# Designing a minibinder for a Nocardioides polyketide cyclase / dehydrase and lipid transport protein

Target sequence: MSIFRRRSATVGSGERVLASAPVMGSDDVVAATREALYVAGRRLPWEQVHDAGWDSESSLLTVTENDRTVHRIAVDAPARLLQLVRERVTASVVVQRAVPLPFGTARVVARRAGGGAREITWVVEYDDLADPDDPAVAALVQATLERAQDDVGEP

Starting minibinder, 87 residues: GKIVADIFPSNFPENNPNEEYYVLFVYDEDKPGYPYIKANATIDKEKKELIVEPFEVEDEDNEEAFETMYEAGEEFAKEKGLKLIIE

Predicted starting complex, target first:
């Protein structure tokens, strides 16, 4: 029988770990609370997680932040953690709107951490064909973003 | 306002060639930031099923929202040749 000494994640005041998984080859864990994902020594509020993915062949959890920073973490036996991550990343989205581009796709997405949180984080997602530096694309994105923000009627 | 549904790709795709991952929101088109229902919608290609699982429901008694969810799920499933399963 092997005895593993595993670090518990230190989470923010008032948060509780709902699921965790050990990082392979390390004493670290990836942990999820209702408010945030704790990964790579960072606290990522769910509205700051752009997307996540799981590759069972390599046992890699990939987490992408809104600024496109990517974390690739090998995790052990993560089933409960993955279910929670999927639920919380999805739950953070409150509005999405397609940007009407002639080629490629883009969408504006509003995210909120959930529960009683009122602050909305806005991001724009682009496919490989849309050029965010093209002034025509930027103008369409900006118009769509402004309409979406108006429609939400921020509290 | 009219209750409508959107279905869009999930931000958490798994690397599973048998499955495709979507999200289904039901909301009043006049209040899009306050969905009545958020659901996961997963395609199982081998079983030819669309599995819709609500995970956030504002009001369990909102029959119109659930009808809209069902109708949107059926339409999406039909377009893809799938059987709708609601969990």
């Amino acid at each position: 029988m092997s005895i593993f000494r595993r670090r518990s994640a230190t989470v923010g005041s008032g948060e509780r770990v709902l699921a965790s998984a050990p990082v392979m080859g390390s004493d670290d864990v990836v942990a999820a609370t209702r408010e945030a994902l704790y990964v790579a020594g960072r606290r990522l509020p769910w509205e700051q997680v752009h997307d996540a993915g799981w590759d069972s062949e390599s046992s890699l959890l990939t987490v992408t932040e809104n600024d496109r920073t990517v974390h690739r973490i090998a995790v052990d036996a993560p089933a409960r953690l993955l279910q929670l991550v999927r639920e919380r990343v999805t739950a953070s989205v409150v509005v999405q709107r397609a940007v009407p581009l002639p080629f490629g796709t883009a969408r504006v997405v509003a995210r909120r951490a959930g529960g009683g949180a009122r602050e909305i984080t806005w991001v724009v997602e682009y496919d490989d064909l849309a050029d965010p530096d093209d002034p025509a694309v930027a103008a369409l994105v900006q118009a769509t973003l402004e309409r979406a923000q108006d429609d939400v009627g921020e509290p | 306002g009219k209750i409508v549904a959107d279905i869009f790709p999930s931000n958490f795709p798994e690397n599973n060639p048998n499955e495709e991952y979507y999200v289904l929101f039901v909301y009043d088109e006049d209040k899009p930031g306050y969905p009545y229902i958020k659901a996961n919608a997963t395609i199982d290609k081998e079983k030819k099923e669309l599995i819709v699982e609500p995970f956030e429901v504002e009001d369990e008694d909102n029959e119109e929202a659930f009808e809209t969810m069902y109708e949107a799920g059926e339409e999406f499933a039909k377009e893809k040749g799938l059987k709708l399963i609601i969990e």

All structures and binding effects here are model predictions, and none should be taken as an experimental result.

## The binder's first, second and fifth strands

Step 1 is F55Y/E56R, and predicted target binding is diminished relative to the parent, meaning the best design so far. These changes to the binder's fifth strand add a hydroxyl and reverse a charge. Neither design has a reliable placement on the target, so contacts cannot explain the drop.

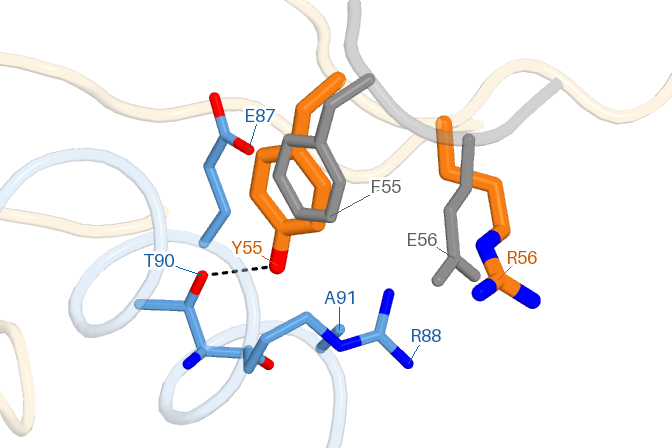
F55Y/E56R near target E87, R88, T90 and A91, with old side chains in gray, new ones in orange and target residues in blue. Throughout, dashed lines are the polar contacts of just the one model drawn; the text counts only contacts that most of the models share.

In step 2, modelled binding after F8V/F12L is worse than the parent's. Aromatic rings in the binder's first and second strands give way to smaller aliphatic groups. Losing hydrophobic surface could matter, but there is no trustworthy pose to check that against.

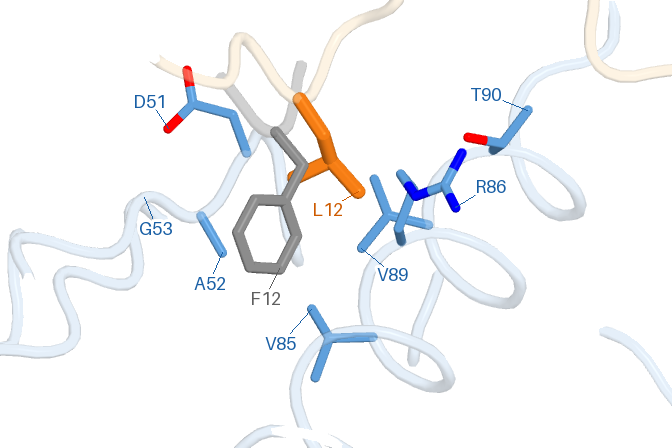
F12L with target A52, G53, V85, R86 and V89.

## The binder's loops and fourth strand

Put simply, G33W/E56W in step 3 is predicted to make the binder stick less tightly. Tryptophans replace a flexible loop glycine and an acidic strand residue. The model still cannot place the binder with confidence, so the cause stays open.

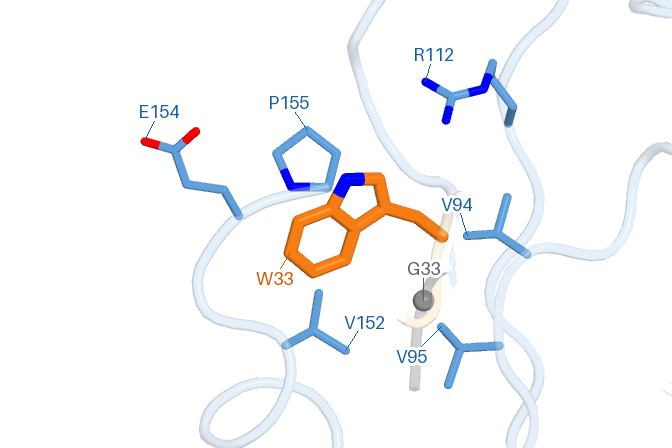
G33W with target V94, V95, R112 and V152.

Step 4 evaluates P35I, and this binder is computed to bind about as strongly as the parent. The proline in this binder loop has no dependable contacts to compare, while the isoleucine rests against target V93 and V94. Aliphatic side chains suit one another, but the match brings no clear gain here, and the change is not kept.

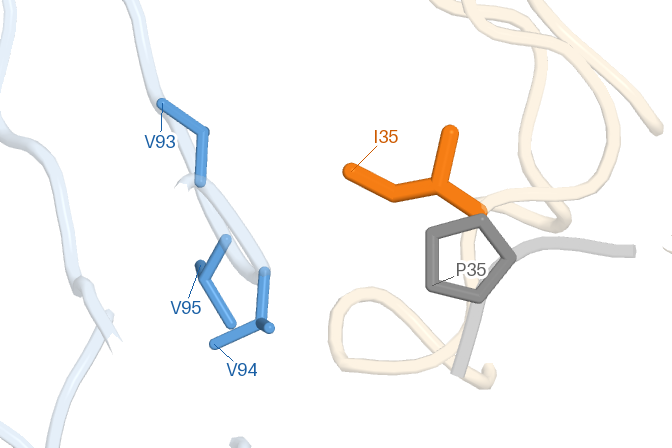
P35I with target V93, V94 and V95.

Predicted affinity after P32Y, step 5, stands below the parent's. The same loop trades a rigid proline for a large aromatic residue. The pose is uncertain both before and after, leaving the loss unexplained.

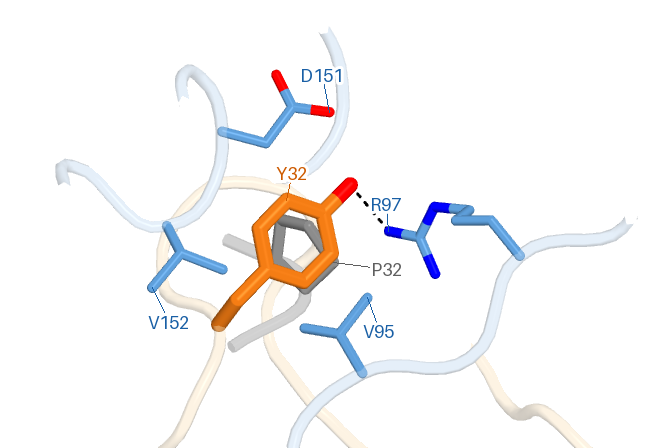
P32Y with target V95, R97, D151 and V152.

Step 6 makes F8M/K38R, and modelled target binding is diminished. Binder position 8 becomes more flexible, and position 38, in the fourth strand, keeps its positive charge. Again no reliable complex shows why, and the starting design remains the parent.

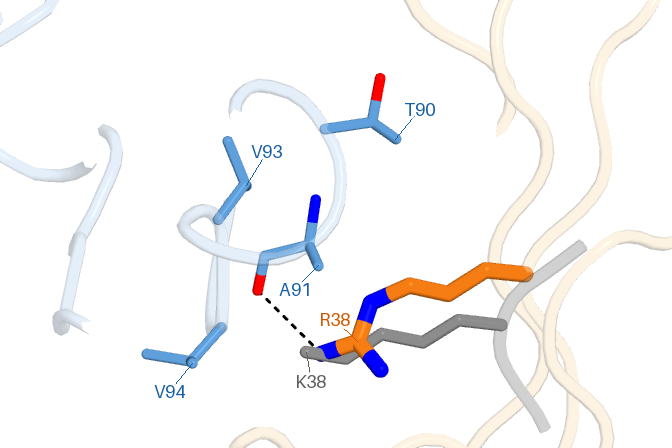
K38R with target T90, A91, V93 and V94.

In step 7, predicted binding after N11F/G33T/K38Y is far better than the parent's, and this design takes its place. Where the pose was uncertain, each new residue now has defined partners. Binder F11, in a loop, lies against target V93, R107, V109 and E125. Binder T33 touches target V94, I120 and V152 and hydrogen bonds to R112. Binder Y38 covers target T90 and A91 at the end of a helix and hydrogen bonds to the backbone of A91 and V93.

A phenyl ring suits valines and the aliphatic stems of charged residues, while threonine and tyrosine offer both packing and a hydroxyl. That plausibly anchors the binder, although the three changes arrive together and none can take sole credit.

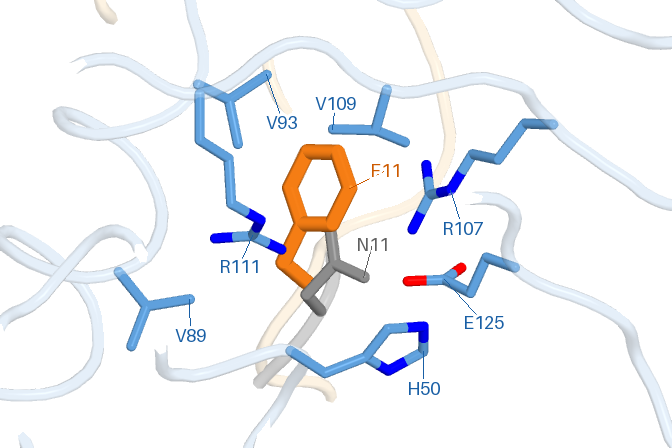
N11F with target V89, V93, R107, V109 and E125.

## Around target R86, Q96 and V152

Y21L, step 8, is expected to make the binder stick less tightly. Y21, in the binder's third strand, has no consistent target contact, whereas leucine leans on R86 in the target helix. Meanwhile, binder E14 loses its salt bridge to that arginine, and binder F12 loses contact with target W54. The new packing seems to cost more than it earns in this parent.

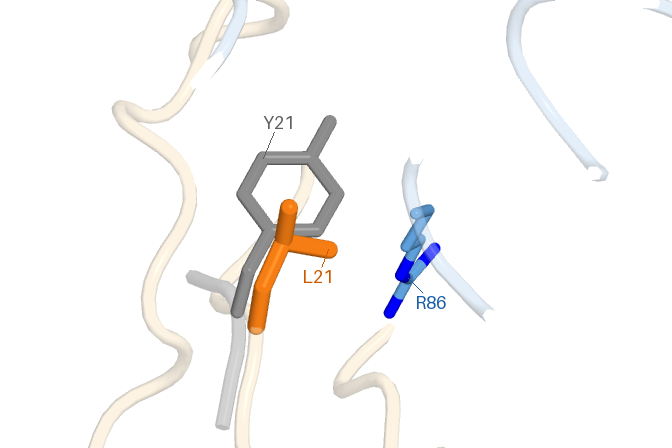
Y21L beside target R86.

Step 9 evaluates F8V/P32Y, which is predicted to bind about as strongly as the parent and is not carried forward. Valine touches target Q96 just as phenylalanine does. Tyrosine keeps the proline's contact with target V152 and reaches D151 too.

Elsewhere, binder F12 and Y34 gain packing, and binder P13 gains a backbone hydrogen bond with target W54. Binder T33, however, loses its hold on target V94 and R112. The gains and losses may simply cancel.

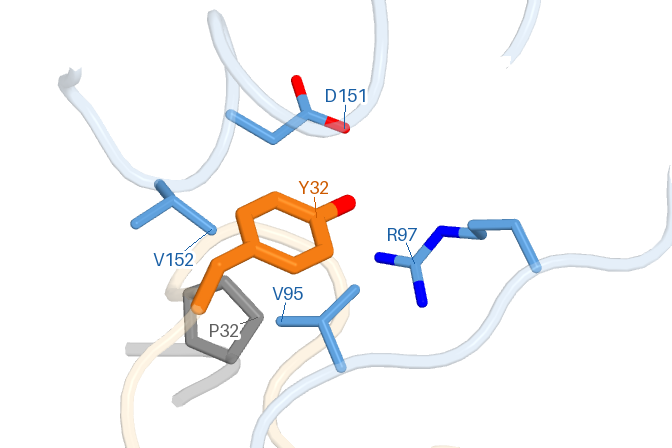
P32Y with target V95, R97, D151 and V152.

## Binder residues 8 to 14 and the target's strands

Modelled affinity after F11M/E14L, step 10, stands far below the parent's. Methionine keeps target V93 and picks up V89, but gives up the ring's contacts with R107, V109 and E125. The backbones of binder P9 and S10 also stop hydrogen bonding to target R107.

Leucine at binder position 14 trades the salt bridge with target R86 for packing against W54. Either change could hurt, though the spread of losses around position 11 suggests that a flexible chain is a poor substitute for a flat ring.

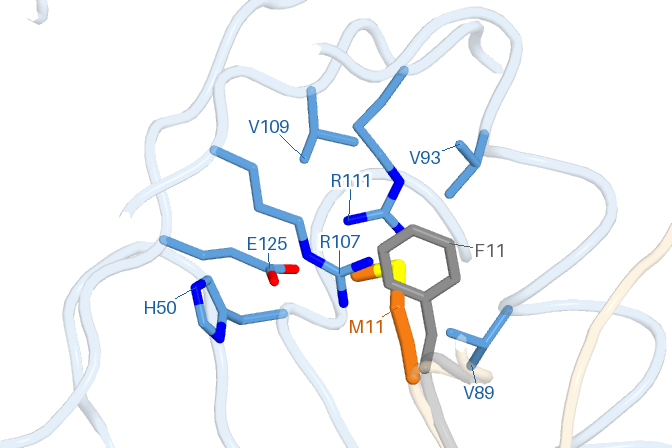
F11M with target V89, V93, R107, V109 and E125.

Step 11 is P13S, and predicted target binding is enhanced, making this the parent. The proline in the binder's second strand only grazes target A52, G53 and W54. Serine forms backbone-to-backbone hydrogen bonds with A52 and W54. Proline has no amide hydrogen to donate, so replacing it probably lets the two strands pair properly.

Binder F11 and N15 also gain contacts with target D51 and D55, and the backbone of binder Y22 hydrogen bonds to target R86. Binder F12 loses some packing and E14 loses its salt bridge, so that bridge appears dispensable here.

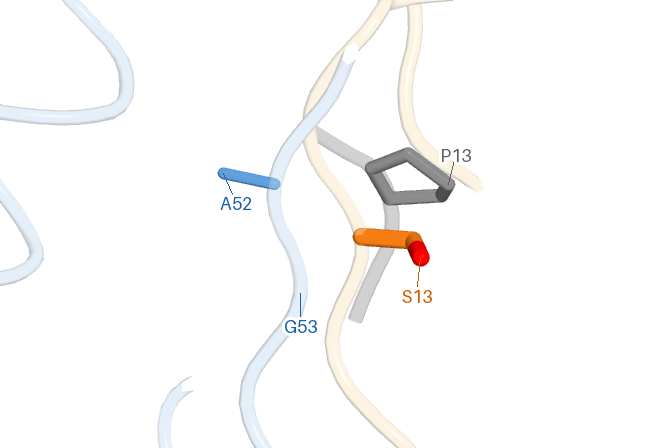
P13S beside target A52 and G53.

In step 12, computed binding after F8G/E14S is on par with the parent's, and the parent stays. Glycine only brushes target Q96 and R107, giving up the ring's packing against Q96, while serine keeps the glutamate's contact with target W54. Neighbouring contacts shuffle: binder S10 loses its hydrogen bond to target R107, for example, and binder N15 gains one to target S56. Neither F8 nor E14 looks essential in this parent.

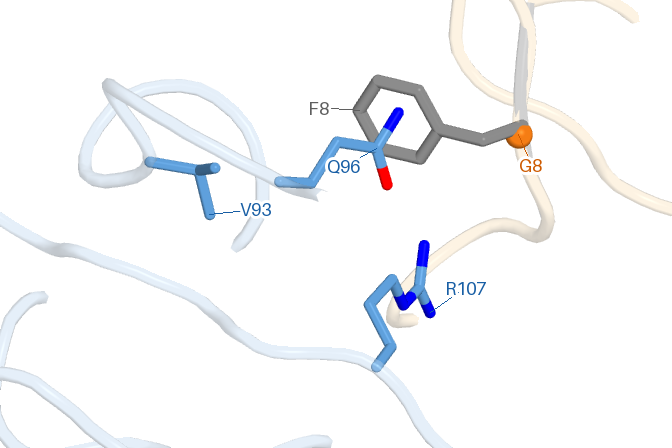
F8G with target V93, Q96 and R107.

Put simply, F11Q/S13D/F55Y in step 13 is predicted to make the binder stick much less tightly. Glutamine retains the backbone bond to target A52 and touches D51, V89 and V93, but it loses R107, V109 and E125. As in step 10, binder P9 and S10 let go of target R107.

Aspartate preserves the strand pairing, although it brings a negative charge near target D51. Tyrosine adds hydrogen bonds to target T90 and the backbone of E87, while packing against T90 is lost there and at binder F25. Losing the F11 ring is the likeliest cause, given the echo of step 10, but it is not isolated.

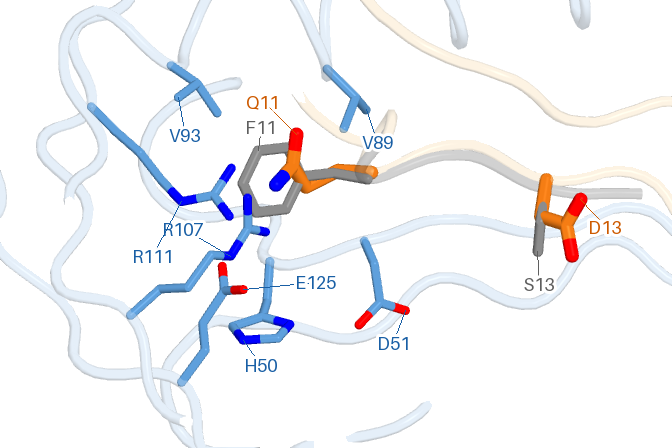
F11Q/S13D with target D51, V89, V93, R107 and E125.

## Along the target helix and V94

Step 14 evaluates Y21L/P35I, and this binder is predicted to bind more strongly than the parent, which it replaces. Leucine takes over the contact that tyrosine now makes with target R86. Isoleucine reaches target V94, where proline has no lasting contact. Binder F11, F12 and Y38 gain contacts with target V89, G53 and A91 respectively, while F11, F25 and Y34 shed others.

Alone, in earlier parents, Y21L was unfavorable and P35I neutral. Perhaps leucine costs less because the contacts it disturbed in step 8 already disappeared with P13S, and isoleucine helps more once the binder is seated. The pair does not separate those effects.

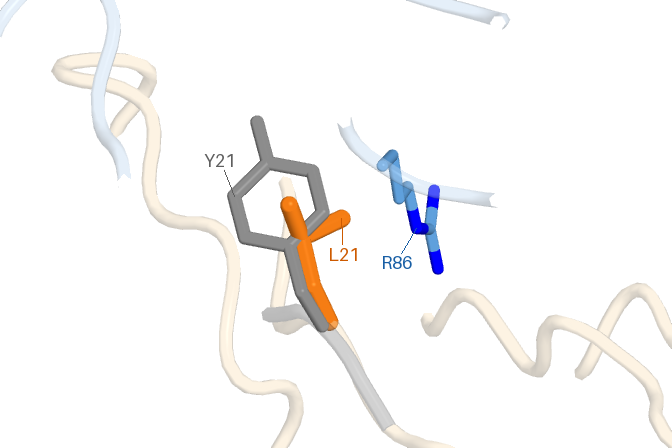
Y21L beside target R86.

Predicted affinity after L21W/E56D, step 15, stands below the parent's. Tryptophan still lies against target R86, but the backbone of binder Y22 loses its hydrogen bond to that residue. Binder E56 forms salt bridges with target R34 and R88, whereas aspartate only skims A91. Being one methylene shorter, it probably cannot reach the arginines. Binder T33 regains a hydrogen bond to target R112, apparently too little to compensate.

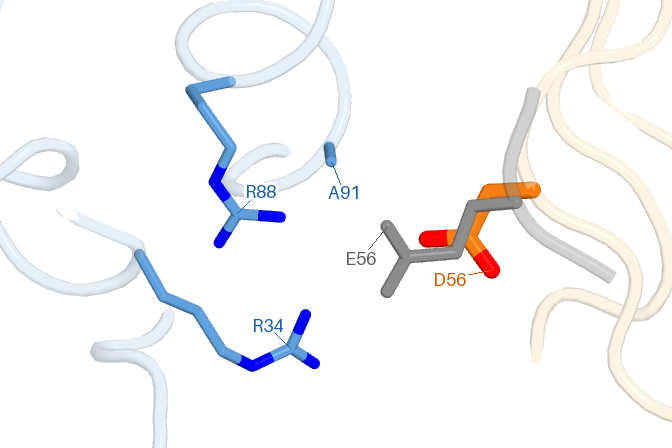
E56D with target R34, R88 and A91.

## What this target wants from a binder

The best design comes from step 14 and carries N11F/P13S/Y21L/G33T/P35I/K38Y. It has a confidently modelled interface and is predicted to bind far better than the start.

Final sequence: GKIVADIFPSFFSENNPNEELYVLFVYDEDKPTYIYIYANATIDKEKKELIVEPFEVEDEDNEEAFETMYEAGEEFAKEKGLKLIIE

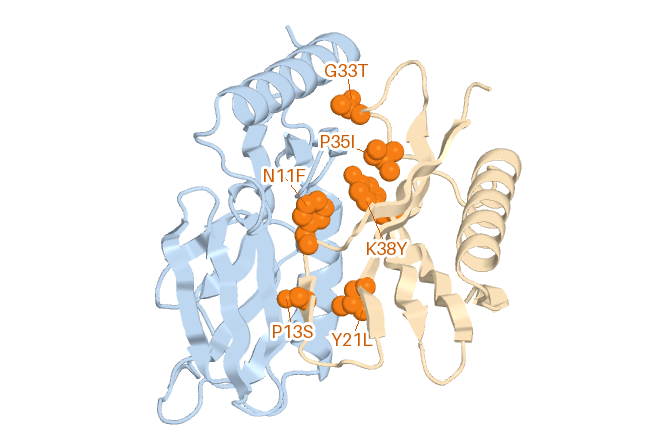
The whole final complex, with the target in pale blue, the binder in pale orange and side chains that differ from the start as orange spheres.

The predictions favor a binder that pairs its backbone with the target strand at A52 to W54, through binder F11, S13 and N15. Position 13 does better with serine than proline, probably because it needs a free amide. Beside it, they favor phenylalanine at 11 against target V89, V93, R107 and V109, with binder P9 and S10 hydrogen bonding to R107.

On the target helix, the favored arrangement has binder F12 against L82, V85 and R86, and binder L21, Y22, N40 and T42 around R86. Binder F55 covers target E87 and T90, and Y38 supplies a ring and hydrogen bonding near A91. Branched residues at binder 33 and 35 meet target V94, and a glutamate at 56 reaches target R34 and R88.

Binder positions 8 and 14 look tolerant in a docked design, while leucine at 21 depends on its context. The predictions argue against replacing the F11 ring with methionine or glutamine, and against shortening or reversing the charge-bearing side chain at 56, although each of those changes was tested only alongside others.